Reshaping a Minibinder Against CobU

The surface that the binder covers on CobU, a cobalamin biosynthesis protein from Bacillota, is a patch of strands flanked by helices and loops. The binder, 63 residues long, meets it with two helices and the loop between them. All structures and effects on binding described here are computed, not measured.

Target: MILIFGGAYQGKLEYALSTYKLVEKDVYHCDMESMVINFDKKIIADLEKFVLACVKEGINAKECLEDNLEKLQGKIIIFDDISQGVVPIDKTERAWREMTGRCMTYLGQQADEVIRVFCGIGNKVK

Starting binder: QSNMSTEEIKAELKELLAMYDKGILRLFEMPDGEATEEEREYIAMLAAMIEELMAELEARESQ

Folding the sequences together gives this model.
């Protein structure tokens, strides 16, 4: 499993497609309206939106990832790092930020490689 | 206090990114608990400093 993270609009998906010689049809884009992940795709993108969907439904996103770790093996997982800046006043946004941080920590511990993308440039963290 | 040149900002940014990446790596090696909360707060502080310097560079390069 490879974990790719960074801020919004840093070129994470473009980096992944170019680096691993993949195309858009290899990508599943997580959706904030659905807790479903398509494990048939090589790239699982926008995982922070899956986390938000879970938070909105009162479901522990980290536990979902733990229960499905076997299906994540060999995948490329892409996260937006939403943990920055002033702590949000909105309860849902705070819960989302905290749970995304916990999920990223867990997946980073499980990953074979972790890459930070900044301004389109990948830097191997792990 | 001191006025940083564009090159000094770029050098500081490089150092902050290195510290950020090291913080992320430490987070992956930490046991679950209170220490991970403190480490995430430290990393968030570094990210905020990085954003601030990037905004300054962008402002200078747009002129």

On the binder's first helix, Leu17, Tyr20, Asp21 and Ile24 face the target's strands, while Phe28 reaches a neighboring helix. The binder's second helix runs from the target's Glu98 past Gln84 to Phe118. Each trial modifies the incumbent, the best design so far, and is compared with it.

Trial 1 makes the substitutions F28A, M30F and D32E, and the target is predicted to be engaged far worse than by the incumbent. The binder's Phe28 lies against the target's Thr105, Gly108 and Val114, the backbones of Phe28 and Met30 hydrogen-bond to the target's Gln109, and Asp32 pairs with the target's Lys62. Alanine may leave the ring's space empty, but the variant has no reliable placement on the target, so its new contacts are unknown.

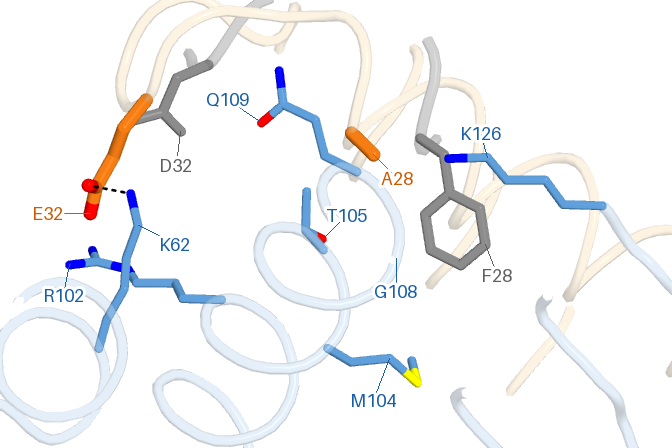
F28A and D32E near the target's Lys62, Thr105 and Gln109, with old side chains gray, new ones orange and target residues blue. Here and below, any dashes link polar atoms that lie close in one sampled model; only those that persist from model to model count as bonds in the text.

Trial 2, L25E with F28S, is a large predicted regression. The binder's Leu25 only grazes the target's Val125 and Lys126, whereas Phe28 is well seated. A small, polar serine probably replaces the ring poorly, although no dependable complex emerges to show this.

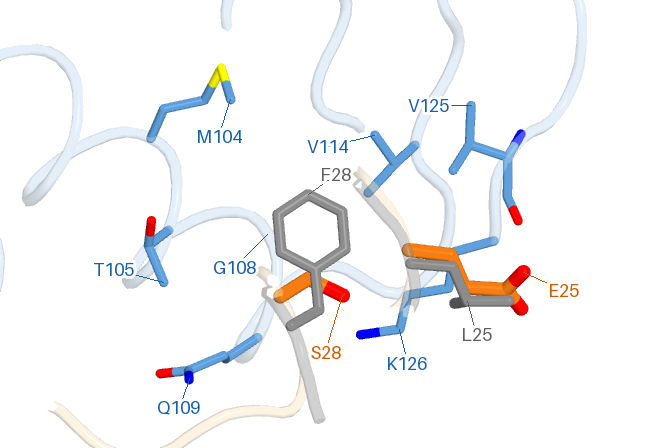
F28S and L25E, laid onto the earlier design's pose, near the target's Val114, Val125 and Lys126.

With D21A and F28M in trial 3, the binder is predicted to fall far short of the incumbent, and its position becomes uncertain. Its Asp21 forms a salt bridge with the target's Arg116, hydrogen-bonds to Asn123 and touches Val125. Alanine can make neither polar bond. Methionine keeps position 28 hydrophobic, and its share of the loss is unknown.

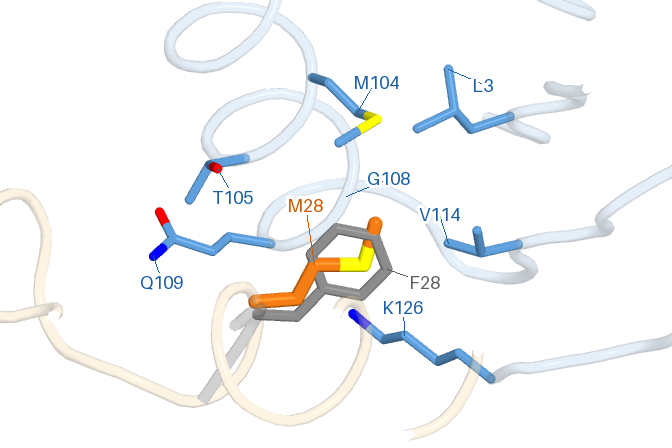
F28M near the target's Thr105, Gly108 and Val114.

If Y20S, F28S and R40N are applied, as in trial 4, predicted binding drops sharply. The binder's Tyr20 rests against the target's Phe5 and Arg116 and hydrogen-bonds to Asp81, while its Arg40 pairs with the target's Glu98 and lies over Gly101. Two rings and a positive charge disappear together, plausibly explaining why no clear binding mode remains.

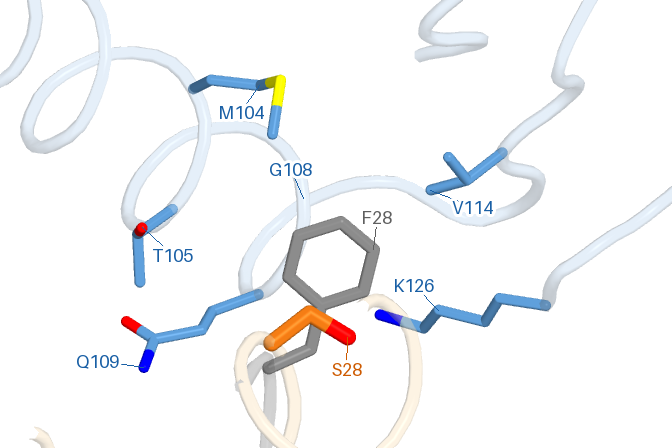
F28S, laid onto the earlier design's pose, near the target's Thr105, Gly108 and Val114.

Trial 5 combines D21H and L27F, a major predicted setback that leaves the complex unresolved. Histidine lacks aspartate's negative charge and is probably a poorer partner for the target's Arg116. The binder's Leu27 only brushes the target's Thr105 and Gln109, though a ring there could also contribute.

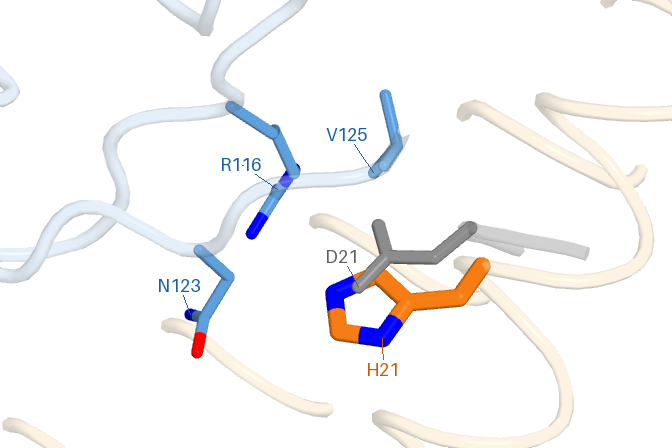
D21H beside the target's Arg116, Asn123 and Val125.

With L27M and P31G in trial 6, the target is predicted to be engaged about as well as before. The binder's Met27 settles against the target's Thr105, Gly31 skims Thr105 and Gln109 where proline had no steady contact, and Ile24 gains contact with the target's Met104. However, the backbone bond from the binder's Met30 to Gln109 is lost. Gains and loss may cancel, and neither substitution is kept.

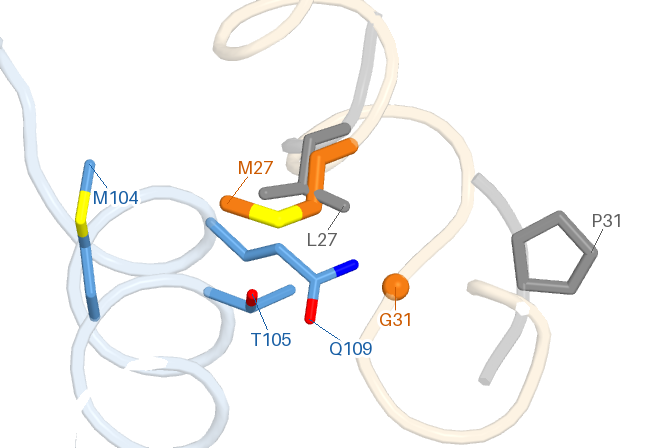
L27M and P31G near the target's Met104, Thr105 and Gln109.

Trial 7, L25A with L27P, is a predicted regression, with no trustworthy placement. Both binder leucines touch the target only lightly, so lost contact explains little. Proline lacks the amide hydrogen used in helical bonding and may distort the end of the first helix.

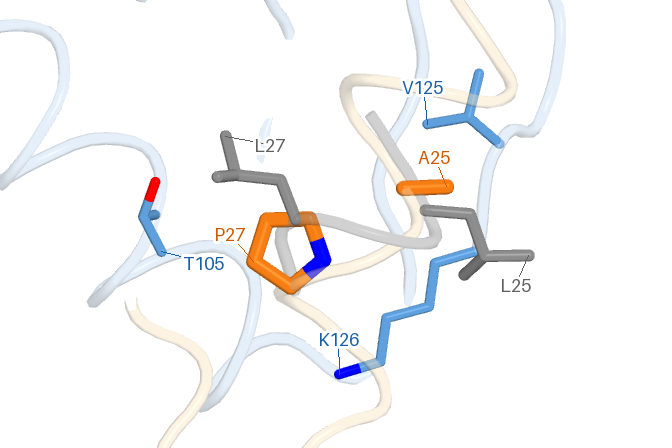
L27P and L25A near the target's Thr105, Val125 and Lys126.

With L17R and L25F in trial 8, the binder is predicted to underperform the incumbent badly. Its Leu17 lies against the target's Arg116 and Phe118. Arginine would bring a positive charge to a greasy contact beside another positive charge, a likely liability, though the modelled complex is too uncertain to confirm it.

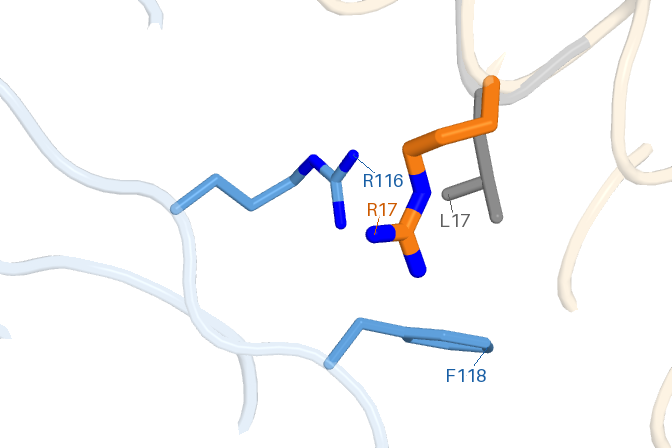
L17R, laid onto the earlier design's pose, beside the target's Arg116 and Phe118.

Under D21E and M54W in trial 9, binding is expected to fall steeply, and no convincing arrangement is found. Glutamate keeps the charge but reaches farther, perhaps spoiling the fit to the target's Arg116 and Asn123. Tryptophan may be too bulky where the binder's Met54 meets the target's Phe118 and Cys119.

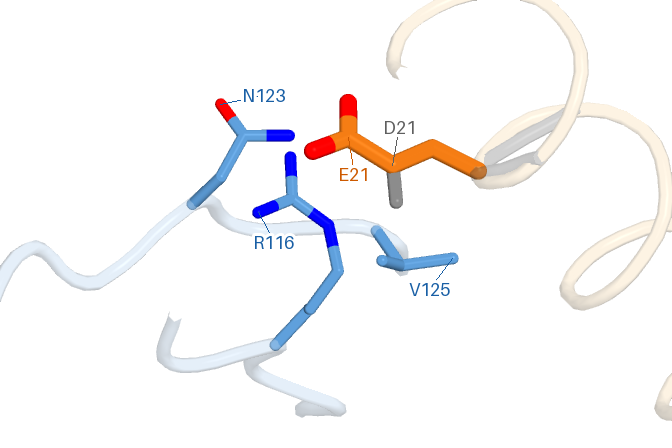
D21E, laid onto the earlier design's pose, beside the target's Arg116, Asn123 and Val125.

Trial 10 pairs Y20R with F28Y, another large predicted setback without a settled complex. Arginine replaces the ring that lies against the target's Phe5 and brings like charge toward Arg116. Tyrosine adds a hydroxyl near the target's Val114, where it may lack room or a partner.

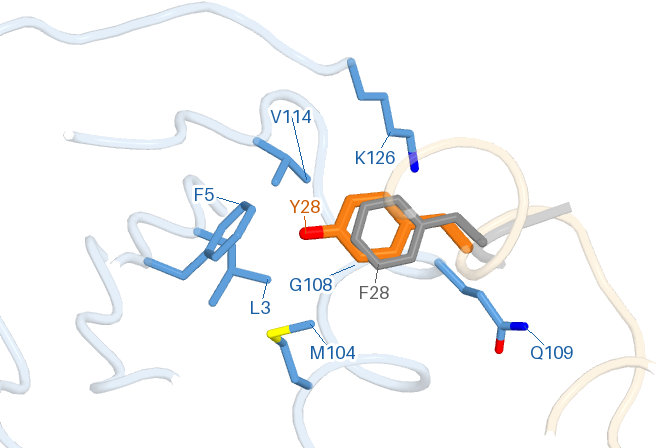
F28Y, laid onto the earlier design's pose, near the target's Phe5, Gly108 and Val114.

With Y20K, D21V and F28M in trial 11, predicted engagement is far worse and the binder's location is unclear. Adding lysine and removing aspartate makes the first helix more positive just where it faces the target's Arg116, which is probably unfavorable. Met28 again cannot be judged separately.

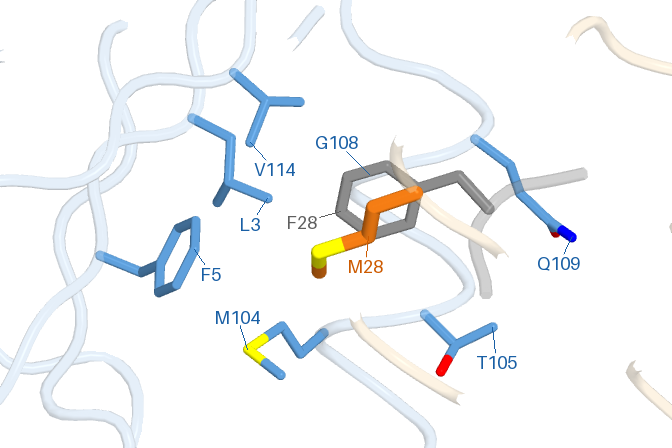
F28M near the target's Met104, Gly108 and Val114.

Trial 12, R40K with E51Y, is a predicted step backward. Lysine keeps the charge facing the target's Glu98 but loses arginine's broad hydrogen-bonding group, and tyrosine adds bulk where the binder's Glu51 grazes the target's Gln84. Without a reliable structure, either could be responsible.

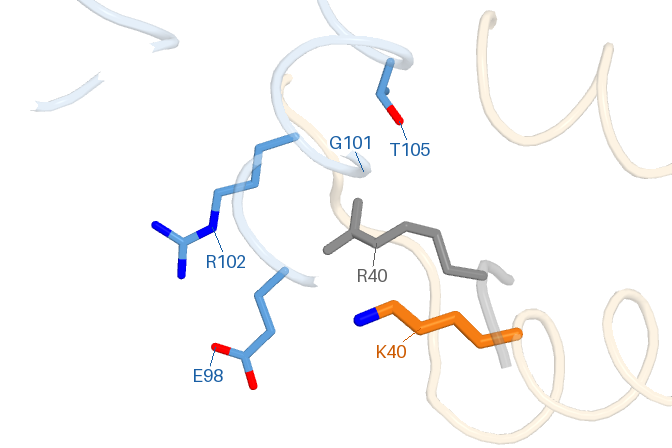
R40K near the target's Glu98, Gly101 and Thr105.

With A47G and E51N in trial 13, the binder is predicted to outperform the incumbent. The local contacts do not explain it: Gly47 touches the target's Gln84 less than alanine did, and Asn51, like glutamate, only grazes it. Elsewhere, the binder's Arg40 gains a hydrogen bond to the target's Thr105, and its Glu41 a salt bridge to the target's Arg97. Smaller side chains may let the second helix settle differently. Both substitutions are carried forward.

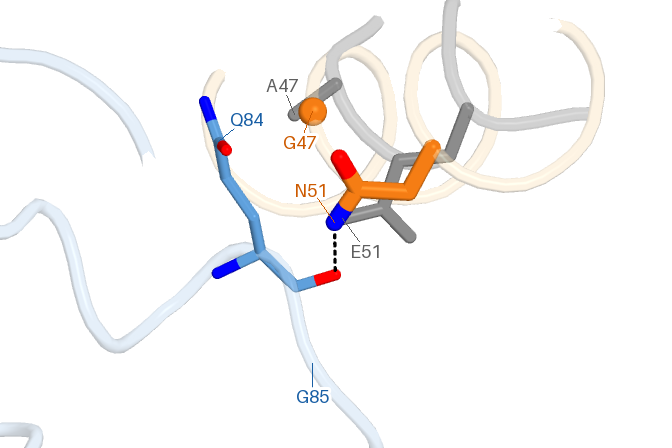
A47G and E51N beside the target's Gln84 and Gly85.

If D21E, I24F and F28V are applied to this new incumbent in trial 14, predicted binding declines greatly and the placement becomes doubtful. Glutamate again lengthens the binder's acid facing Arg116. Phenylalanine may crowd the target's Phe5 and Val125, which Ile24 touches, and valine may be too short to stand in for Phe28.

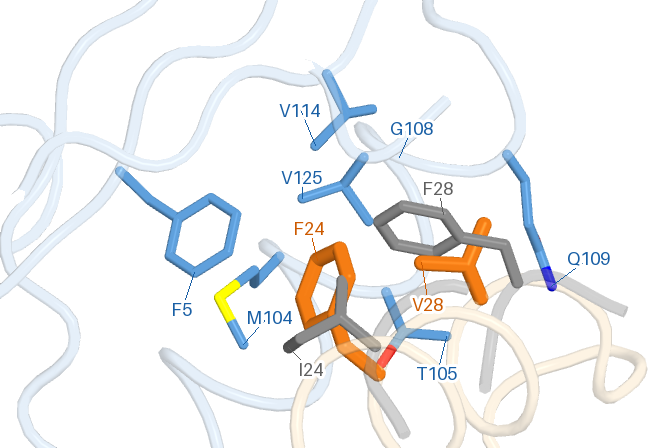
F28V and I24F near the target's Phe5, Val114 and Val125.

Trial 15 introduces Y42R and M54Q, a predicted improvement. Neither tyrosine nor arginine at binder position 42 contacts the target steadily. Gln54, unbranched through its stem like methionine, stays against the target's Phe118 but loses Cys119 in this model. These contacts leave the gain unexplained. Both substitutions join the incumbent.

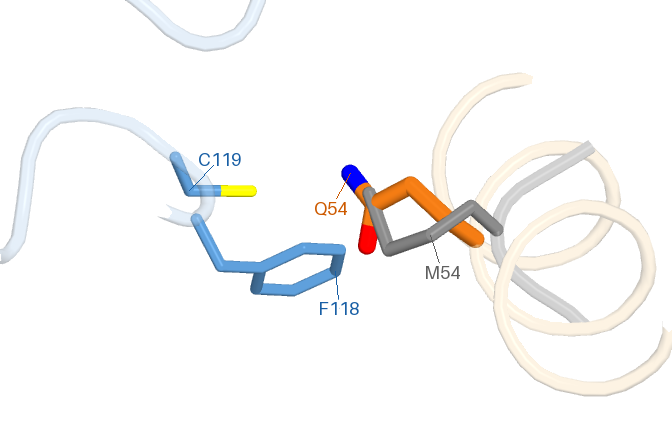
M54Q beside the target's Phe118 and Cys119.

With D21E and L25V in trial 16, the target is predicted to be engaged far worse, with no dependable complex. The binder's Leu25 is peripheral, although valine is less favorable in a helix. Every variant containing Glu21 has fared badly, suggesting that the target's Arg116 and Asn123 need aspartate's shorter reach as well as its charge.

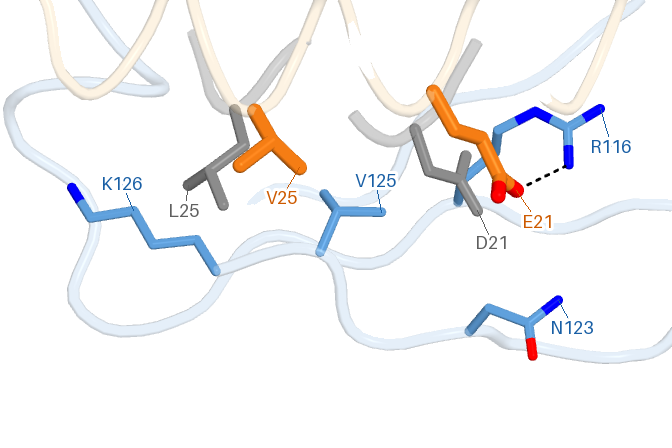
D21E and L25V, with the target's Arg116, Asn123, Val125 and Lys126.

Trial 17, comprising L13P, L17Y and M30L, is a severe predicted regression that again leaves the binding mode unclear. The binder's Leu13 and Leu17 both meet the target's Phe118. Proline may kink the helix there, and tyrosine may overfill the space. Met30 bonds to the target's Gln109 through its backbone, which leucine could in principle still do.

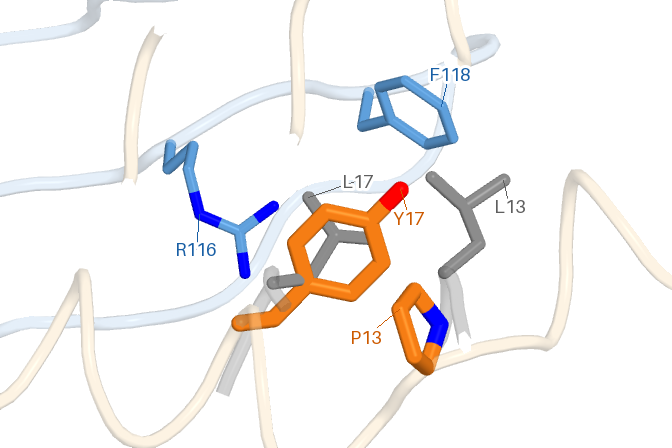
L17Y and L13P beside the target's Arg116 and Phe118.

With L13I, F28I and I50A in trial 18, the binder is predicted to surpass the incumbent. Its Ile13 and Ala50 both retain contact with the target's Phe118, and Ile28 keeps Gly108, Gln109 and Val114 while giving up Thr105. Position 28 therefore does not require a ring, at least in this combination. The binder's Ala44 and Glu37 gain contact with the target's Gln84 and Glu98, respectively. Against this, its Arg40 loses the target's Arg102 and Thr105, and its Asp32 approaches the like-charged Glu66. The fit seems to shift as a whole, and all three substitutions are kept without individual credit.

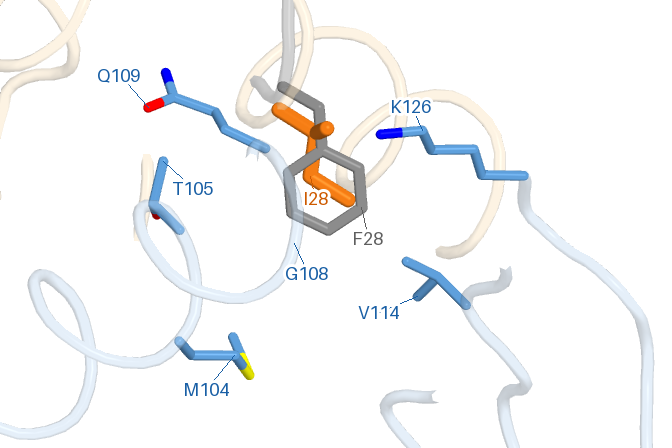
F28I near the target's Gly108, Gln109 and Val114.

Under L25F and A44S in trial 19, predicted binding stays about level. The binder's Phe25 lies against the target's Val125 more fully than leucine did. Ser44 keeps alanine's contacts with the target's Ser83 and Gln84 and adds a hydrogen bond to Asp81. The extra contacts bring no clear benefit, and the incumbent stands. The tolerance of Phe25 here points to L17R as the likelier problem in trial 8.

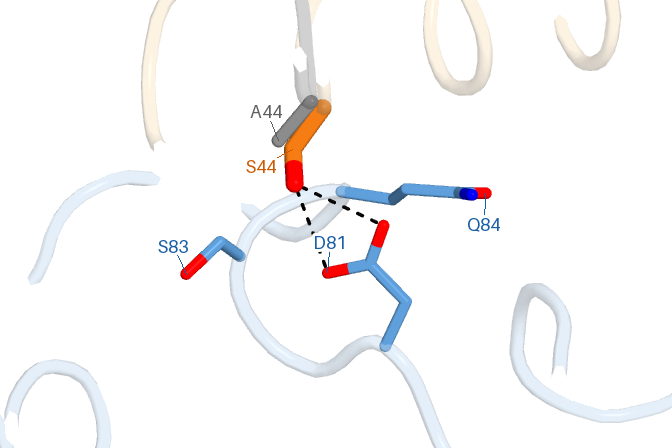
A44S beside the target's Asp81, Ser83 and Gln84.

The best design overall is that of trial 18, carrying L13I, F28I, Y42R, A47G, I50A, E51N and M54Q. It is predicted to bind far better than the starting design, with a confidently modelled interface.

Final binder: QSNMSTEEIKAEIKELLAMYDKGILRLIEMPDGEATEEERERIAMLGAMANELQAELEARESQ

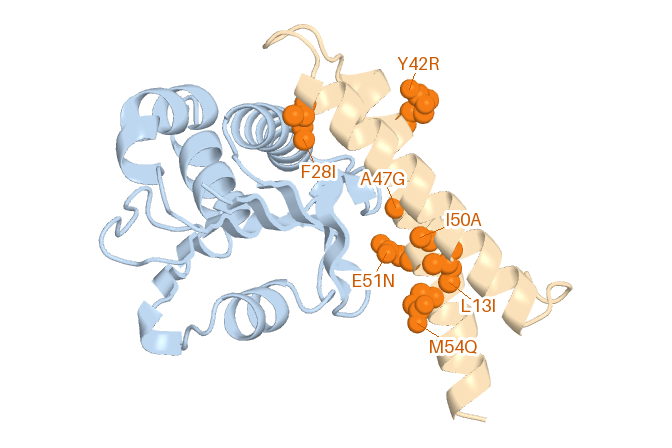
The final complex, with the target pale blue, the binder pale orange and side chains that differ from the start shown as orange spheres.

The predictions favor a binder that preserves the first helix's fit to the target's strands: aliphatic residues at 13 and 17 against Phe118, Tyr20 against Phe5 and bonded to Asp81 and Gln84, Asp21 paired with Arg116 and Asn123, and Ile24 against Phe5 and Val125. Position 28 suits isoleucine or phenylalanine against Gly108 and Val114. In the binder's loop, the Met30 backbone bonds to the target's Gln109, and Asp32 pairs with Lys62.

On the second helix, the predictions favor small residues at 44, 47 and 48 near the target's Gln84, and alanine at 50 suffices against Phe118. In the final model, the binder's Asn51 hydrogen-bonds to Gln10 and Gln84, Gln54 meets both Phe118 and Cys119, Glu41 pairs with Arg97, and Arg40 lies over Gly101. The predictions disfavor replacing Asp21, putting positive charge at 17 or 20, introducing proline into the first helix, shrinking position 28 to alanine, serine or valine, and adding large rings at 17, 24, 51 or 54. Since every substitution was tried alongside others, these preferences remain inferences.